# Substitutions in a minibinder against bacterial arsenate reductase

Target, bacterial arsenate reductase: MNVTIYHNPNCGTSRNVLALICHLGIEPQIIEYLQTPPDEATLRGLLHAMNFTLRGLLHAMNFTPRDLLRTNVPPYAALGLDNPAWDDDGLITAMLREPLLTNRPIVVTEKGTKLCRPSETFLDIAPVSLREPFIKEDGGVIEPPTAY

Starting minibinder: PKHFKKFSSIPEITRELEKQSKISKSPEEFFETAKILLKDQGYSKKSIDYVVKNAKEDYKKKGKPDFEEILDHIKDAKQFFGQ

Predicted structure:
Amino acid sequence: MNVTIYHNPNCGTSRNVLALICHLGIEPQIIEYLQTPPDEATLRGLLHAMNFTLRGLLHAMNFTPRDLLRTNVPPYAALGLDNPAWDDDGLITAMLREPLLTNRPIVVTEKGTKLCRPSETFLDIAPVSLREPFIKEDGGVIEPPTAY
Amino acid sequence: PKHFKKFSSIPEITRELEKQSKISKSPEEFFETAKILLKDQGYSKKSIDYVVKNAKEDYKKKGKPDFEEILDHIKDAKQFFGQ
């Protein structure tokens, strides 16, 4: 099973998702995107894929480059990215120049590509079902889905 | 006046914040306590404001404090602003 996580080890949500992937018995490809940033084609591909993740979820999400931005980091304020006049290409360019602007974790599976924030939303694209409860670092519990 | 000892690590600071949240009578009291605790740890006003702003946003989303995110906010503040 091929799972890729765009990971920030200093982020609790990113660590919880990585631990959840491992809890399912999967060995993911880990990309520390602050050290090894995606190139333009990769970032655009991820954003495109987020709009086609799983039936229903794709429709409900309508995911844009602005939806991928971290708003609580210095480059966001310094570049004035809260201004709605920024178009999608401009926001993508900003994320390429300042990888800290890219929200995390982004996870790619055979079922889709998703910003897994909060951590439990990884289960929407997990290649296998959660069978036993998973305990997050804060003690929060992610329960298996309702069985049928 | 409320006053906190110096803790040796960010995880210890975060655990004390969690204890204070359980004692606090309201979210407002908790966030004011958090400002005092972080000030006593030597964090600048800029760092404290950053941590508390993000923690309040987390609270709005979850209906309770998120201490794994608070730990990360403190780490981020130190990285961005130097403490």
């Amino acid at each position: 099973m091929n799972v890729t996580i765009y990971h920030n080890p200093n982020c609790g949500t990113s660590r919880n998702v990585l631990a959840l992937i491992c809890h399912l018995g999967i060995e993911p490809q880990i990309i520390e995107y602050l050290q090894t940033p995606p190139d333009e084609a990769t970032l655009r591909g991820l954003l495109h894929a987020m709009n086609f993740t799983l039936r229903g979820l794709l429709h409900a999400m309508n995911f844009t480059p602005r939806d991928l931005l971290r708003t609580n980091v210095p480059p966001y304020a310094a570049l004035g990215l809260d201004n709605p006049a920024w178009d999608d290409d401009g926001l993508i360019t900003a994320m390429l120049r300042e990888p800290l602007l890219t929200n995390r974790p982004i996870v790619v599976t055979e079922k889709g590509t998703k910003l897994c924030r909060p951590s439990e939303t990884f289960l929407d694209i997990a290649p296998v079902s959660l069978r036993e409860p998973f305990i997050k670092e804060d003690g929060g519990v992610i329960e298996p889905p309702t069985a049928y | 006046p409320k006053h906190f000892k110096k803790f040796s690590s960010i995880p210890e600071i975060t655990r004390e914040l969690e204890k204070q949240s359980k004692i606090s009578k309201s979210p407002e009291e908790f966030f004011e306590t958090a400002k005092i605790l972080l000030k006593d740890q030597g964090y600048s006003k800029k760092s404290i404001d950053y941590v508390v702003k993000n923690a309040k946003e987390d609270y709005k989303k979850k209906g309770k404090p998120d201490f794994e995110e608070i730990l990360d906010h403190i780490k981020d503040a130190k990285q961005f602003f130097g403490q």

All structures and binding effects described here were predicted by computation, and none was measured in an experiment.

## Trial 1: Glutamate in place of Gln20

With glutamate in place of Gln20, predicted binding to the target improved greatly. Neither side chain, on binder helix 1, kept a stable contact with the target. Elsewhere, binder Thr14 came to rest against target Asp138, and binder Glu68 against target Lys136, though also near the like charge of Asp138. Any benefit was presumably indirect, and the contacts did not show how it arose. This variant became the working design.

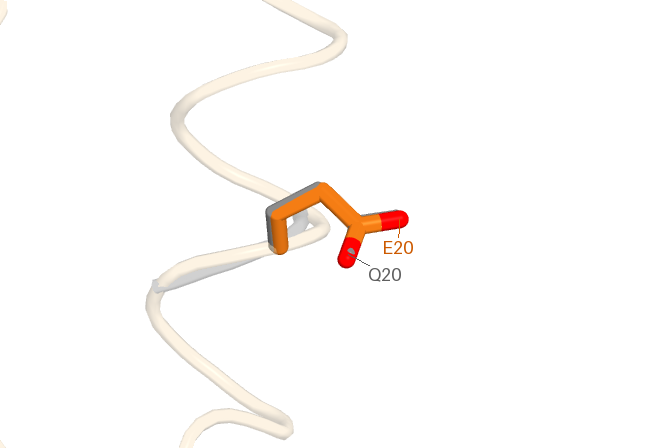
Glutamate (orange) in place of Gln20 (gray), with the old binder laid onto the new pose and no target residue (blue in close-ups) near enough to draw. The close-ups each come from a single predicted structure, whose polar contacts are dashed; the text goes by what most predictions agree on, which may be fewer bonds.

## Trial 2: Tyrosine in place of Phe80

The binder with tyrosine in place of Phe80 was predicted to underperform the working design by a wide margin. On helix 4, Phe80 had lain against target Val73 and Pro74, whereas the variant could not be placed reliably. Tyrosine adds only a hydroxyl, which may have been too polar or bulky for this hydrophobic patch. Phe80 stayed.

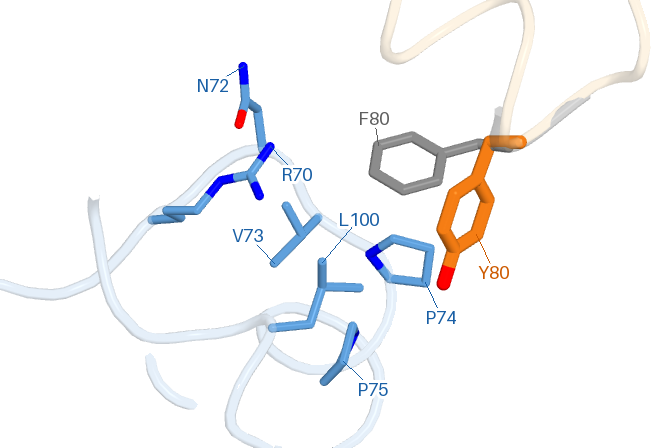
Tyrosine in place of Phe80, laid onto the earlier pose, near target Val73, Pro74 and Leu100.

## Trial 3: Aspartate in place of Leu71

Aspartate in place of Leu71 made a much weaker predicted binder than the working design. The helix 4 leucine had packed against target Glu137 and Asp138; aspartate instead brought a negative charge close to Glu137. Binder Phe67 also lost its contact with target Asp138, and binder Gln79 its hydrogen bond to target Asn10. Lost packing and added repulsion probably both contributed, and leucine was kept.

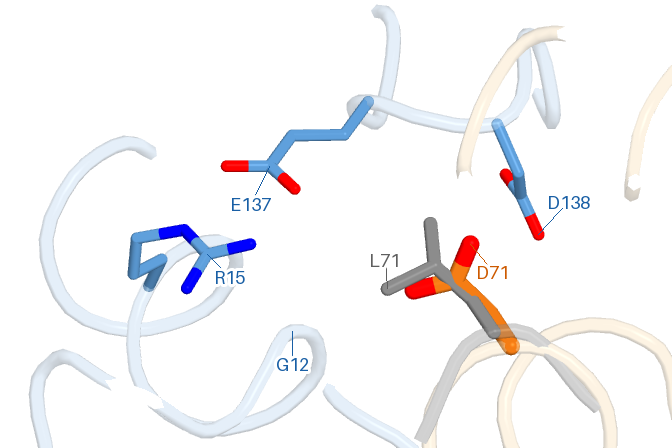
Aspartate in place of Leu71, with target Gly12, Arg15, Glu137 and Asp138.

## Trial 4: Leucine in place of Gln79

With leucine in place of Gln79, modelled binding appeared sharply diminished. Gln79, on helix 4, had formed a hydrogen bond with target Asn10, which a leucine side chain cannot do, and no dependable binding arrangement emerged for the variant. That bond may have helped to position this particular design. The substitution was dropped.

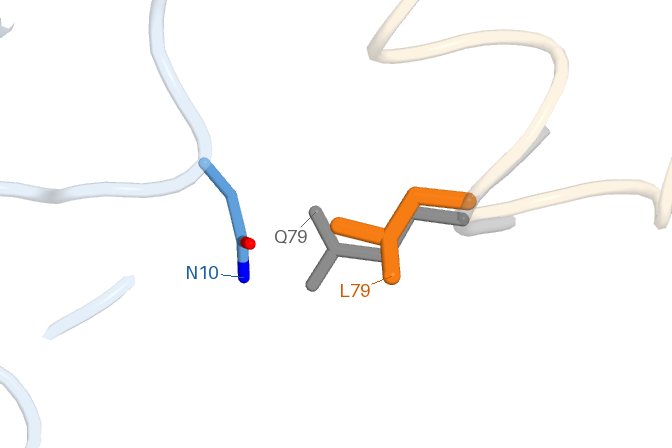
Leucine in place of Gln79, beside target Asn10.

## Trial 5: Glutamate in place of Asp76

Relative to the working design, computed binding deteriorated severely with glutamate in place of Asp76. The aspartate, on helix 4, had formed salt bridges with target Arg70 and Arg104; the variant's position on the target was uncertain. Glutamate keeps the charge but is one methylene longer, which suggested that reach and geometry mattered here. Asp76 was retained.

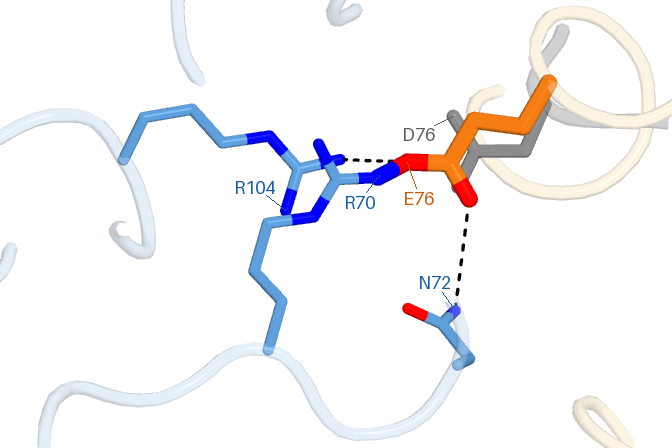
Glutamate in place of Asp76, with target Arg70, Asn72 and Arg104.

## Trial 6: Aspartate in place of Lys75

Predicted binding improved with aspartate in place of Lys75. The helix 4 lysine had touched target Asn10 while holding its positive charge near target Arg15. Aspartate kept the Asn10 contact, formed a salt bridge with that arginine and accepted a hydrogen bond from the backbone of target Gly12, although binder Glu68 stopped packing against target Ser119. Relief of charge repulsion was a likely reason for the gain. The working design now carried Glu20 and Asp75.

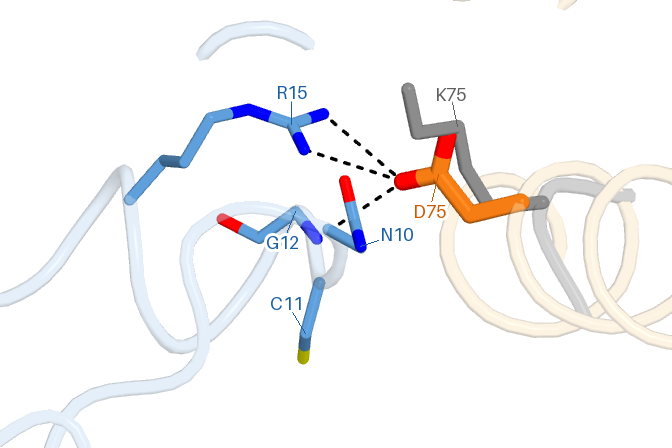
Aspartate in place of Lys75, with target Asn10, Cys11, Gly12 and Arg15.

## Trial 7: Lysine in place of Glu68

The binder with lysine in place of Glu68 was predicted to fall far short of the working design. From helix 4, Glu68 had packed against target Thr13 and Lys136, hydrogen-bonded to Asn16 and Ser119, and formed a salt bridge with Lys136, despite the nearby acids Glu120 and Asp138. Lysine paired with target Glu120 and touched Pro118, but faced the positive Lys136. Binder Thr14, Arg15 and Asn54 lost contacts too. The new salt bridge apparently could not replace the old network, so Glu68 stayed.

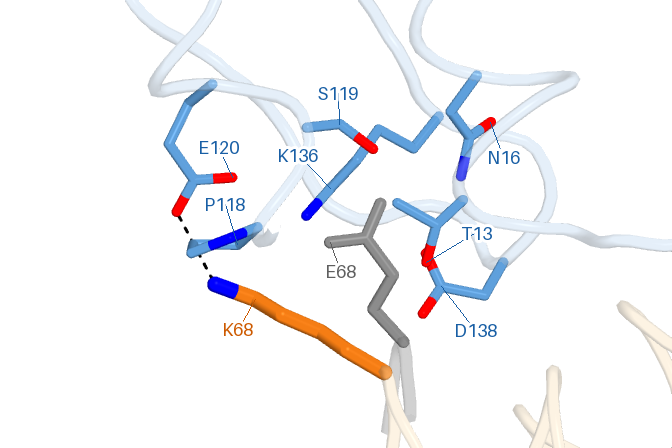
Lysine in place of Glu68, with target Asn16, Pro118, Ser119, Glu120 and Lys136.

## Trial 8: Leucine in place of Gln79, alongside Asp75

Leucine in place of Gln79, now alongside Asp75, gave a predicted binder comparable to the working design. Both side chains only grazed target Asn10, so, unlike in trial 4, there was no hydrogen bond to lose. The cost of a substitution thus seemed to depend on its neighbours. Gln79 was kept.

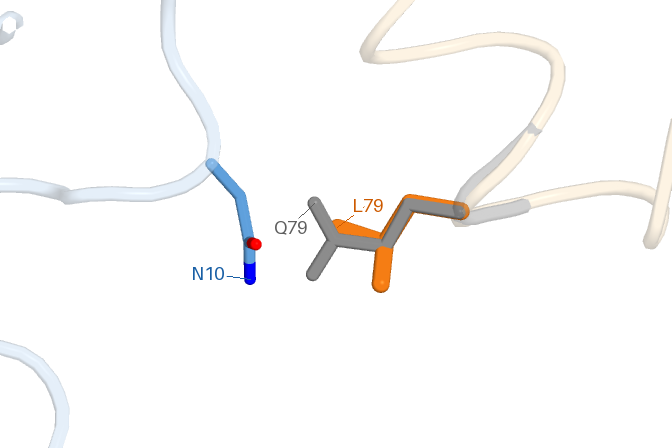
Leucine in place of Gln79, shown with target Asn10.

## Trial 9: Tyrosine in place of Leu71

With tyrosine in place of Leu71, modelled binding appeared greatly diminished. Tyrosine preserved the packing against target Glu137 and Asp138, reached Gly12, and hydrogen-bonded to target Arg15 and Glu137. However, the binder's own Arg15 lost its hold on target Gly139 and the Glu137 backbone, and binder Phe67 left target Asp138. The larger ring may have made its contacts at the expense of the surrounding fit. Leucine remained.

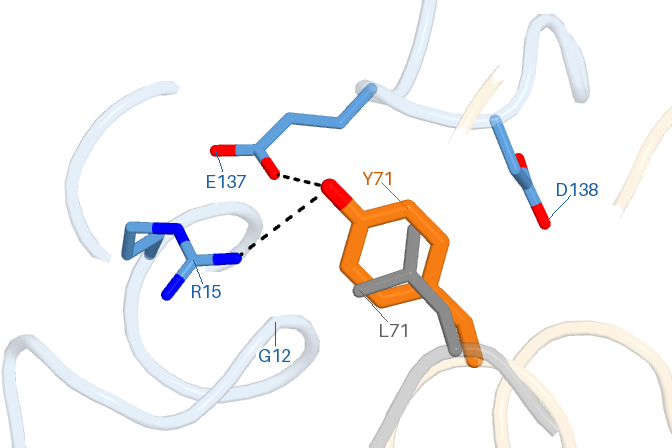
Tyrosine in place of Leu71, with target Gly12, Arg15, Glu137 and Asp138.

## Trial 10: Tyrosine in place of His73

Computed binding persisted essentially unchanged with tyrosine in place of His73. Either ring on helix 4 merely brushed target Asn72, suggesting that the position contributed little to the interface. The working design kept histidine.

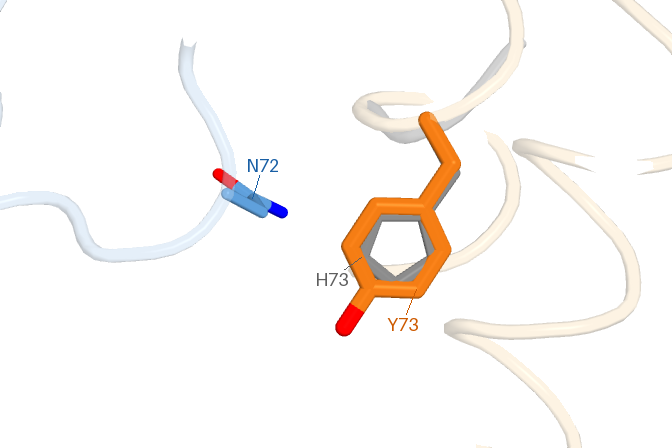
Tyrosine in place of His73, beside target Asn72.

## Trial 11: Tyrosine in place of Asp75

Predicted binding was about the same with tyrosine in place of Asp75. Tyrosine gave up the contacts with target Asn10 and Gly12, and met target Arg15 through packing and a hydrogen bond instead of a salt bridge. Contacts of binder Phe67, Glu68 and Leu71 also shifted. Since a neutral residue served as well, removing lysine's charge may have mattered more in trial 6 than adding an acid. Asp75 stayed.

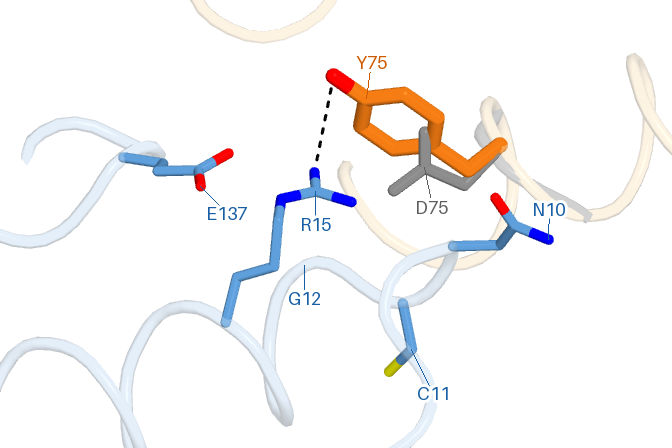
Tyrosine in place of Asp75, with target Asn10, Gly12, Arg15 and Glu137.

## Trial 12: Proline in place of Asp76

The binder with proline in place of Asp76 was predicted to perform far below the working design. Asp76 had formed a salt bridge with target Arg70, and the variant yielded no trustworthy complex. Proline lacks both the charge and the backbone amide hydrogen that a helix uses, so either loss could have been responsible. It was not carried forward.

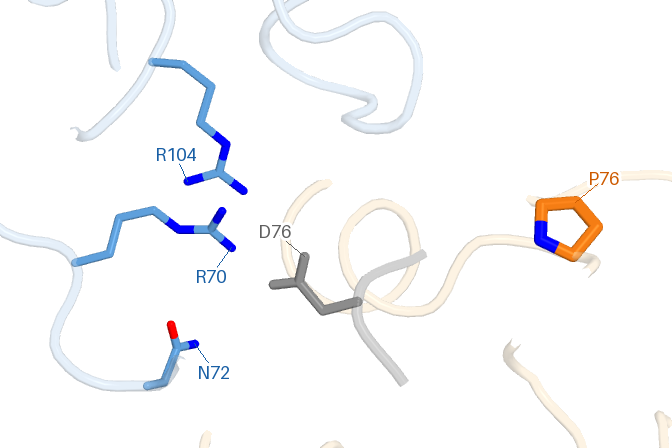
Proline in place of Asp76, laid onto the earlier pose, with target Arg70, Asn72 and Arg104.

## Trial 13: Glutamine in place of His73

Glutamine in place of His73 produced a binder predicted to be on a par with the working design. Histidine's faint contact with target Asn72 gave way to no lasting contact, again consistent with a peripheral position. His73 was retained.

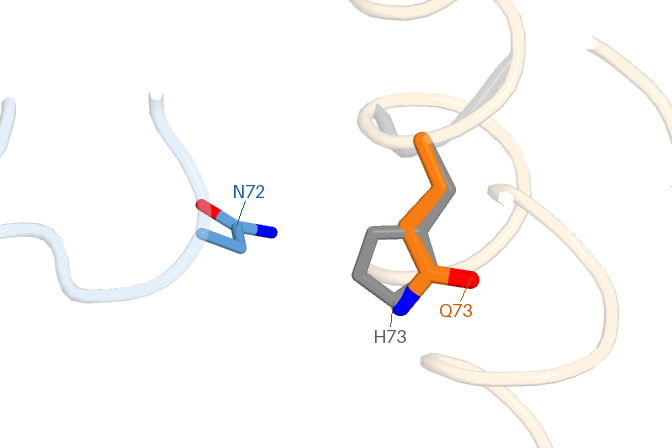
Glutamine in place of His73, shown with target Asn72.

## Trial 14: Glutamate in place of Asp75

With glutamate in place of Asp75, modelled binding appeared unaffected. The longer acid kept the salt bridge to target Arg15 and the hydrogen bond to the Gly12 backbone. It no longer rested on target Asn10, while binder Glu68 regained its packing against target Ser119. Position 75 seemed to tolerate extra length that position 76 had not. The working design kept aspartate.

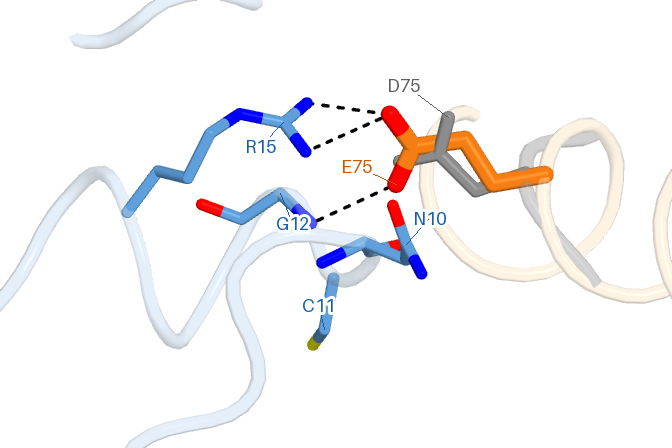
Glutamate in place of Asp75, with target Asn10, Cys11, Gly12 and Arg15.

## Trial 15: Arginine in place of Glu68

Relative to the working design, computed binding deteriorated steeply with arginine in place of Glu68. Like lysine, arginine paired with target Glu120 and touched Pro118, but sat near the positive Lys136 and lacked glutamate's hydrogen bonds to Asn16 and Ser119. Binder Pro11 and Arg15 gained contacts with target Asp138, while binder Thr14 and Phe67 lost theirs. Both bases pointed to a preference for glutamate's charge and hydrogen bonding, and Glu68 remained.

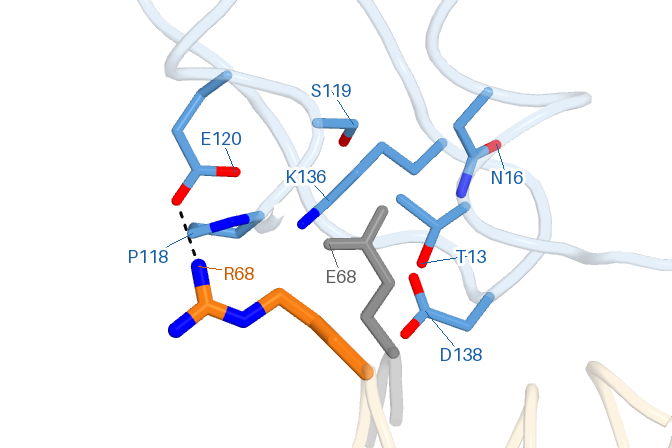
Arginine in place of Glu68, with target Pro118, Ser119, Glu120, Lys136 and Asp138.

## Trial 16: Histidine in place of Asn54

Predicted binding held about level with histidine in place of Asn54. On helix 3, histidine still leaned against target Asn72 but lacked asparagine's hydrogen bond to it. That bond therefore seemed dispensable, at least while the packing survived. Asn54 was kept.

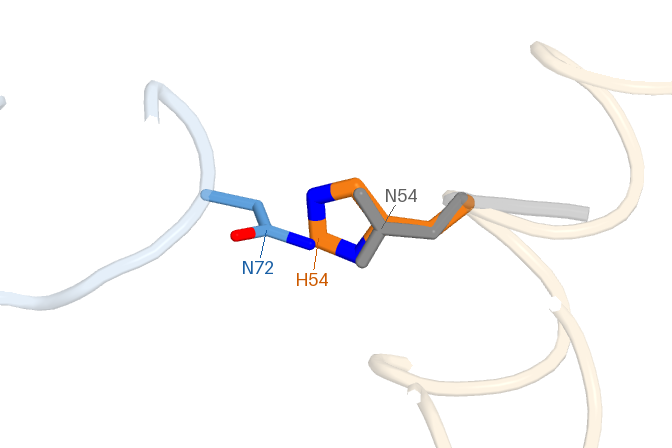
Histidine in place of Asn54, beside target Asn72.

## Trial 17: Glycine in place of Ser47

The binder with glycine in place of Ser47 was predicted to perform like the working design. Neither residue, on helix 3, engaged the target consistently. Binder Glu68 and Leu71 gained packing against target Ser119 and Gly12, respectively, while binder Phe67 and Leu71 lost it against target Asp138 and Glu137, with no evident net effect. Serine stayed.

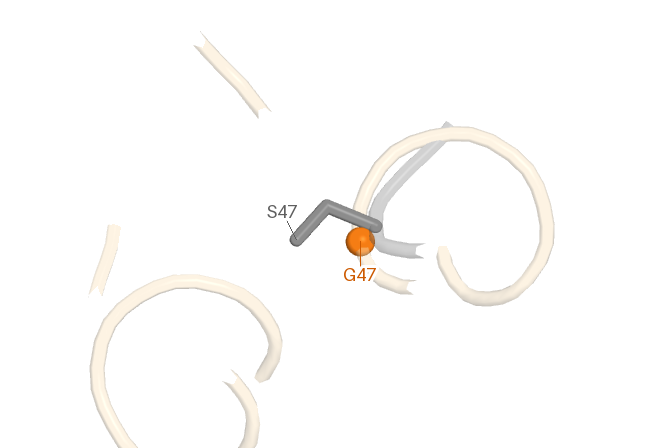
Glycine in place of Ser47, with no target residue near enough to draw.

## The final design and what the target favored

The best design carried glutamate in place of Gln20 and aspartate in place of Lys75, and was predicted to bind far better than the start.

Final minibinder: PKHFKKFSSIPEITRELEKESKISKSPEEFFETAKILLKDQGYSKKSIDYVVKNAKEDYKKKGKPDFEEILDHIDDAKQFFGQ

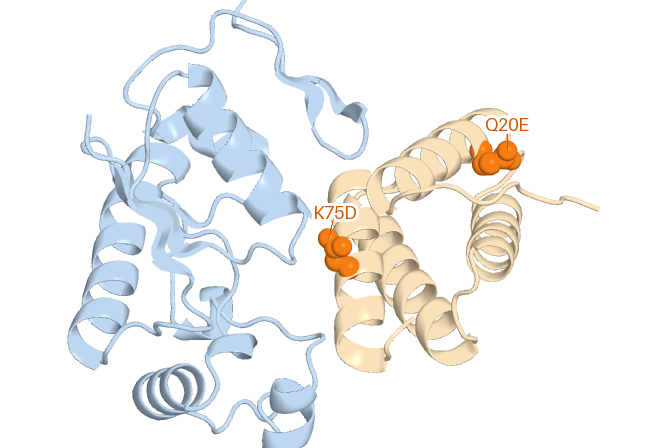
The final complex, with the target pale blue, the binder pale orange and the side chains that differ from the start as orange spheres.

The predictions favored an acidic face on binder helix 4. Glu68 met target Asn16, Ser119 and Lys136, and Asp76 met target Arg70. Binder Glu69 and Asp72, never varied, paired with target Arg117, and Asp72 also with Arg104. Opposite target Arg15, position 75 did comparably with aspartate, glutamate or tyrosine.

The favored nonpolar residues were Leu71, against target Glu137 and Asp138, and Phe80, against target Val73, Pro74 and Leu100. Binder Pro11, Thr14 and Arg15 lined the target loop from Glu137 to Gly139, and binder Tyr50 and Asn54 held target Asn72. Glutamate was preferred at position 20 despite making no lasting contact, while positions 47, 54 and 73 tolerated the substitutions tried.

The predictions argued against positive charge at 68 or 75, aspartate or tyrosine at 71, glutamate or proline at 76, tyrosine at 80, and leucine at 79 when the glutamine there was hydrogen-bonded to target Asn10.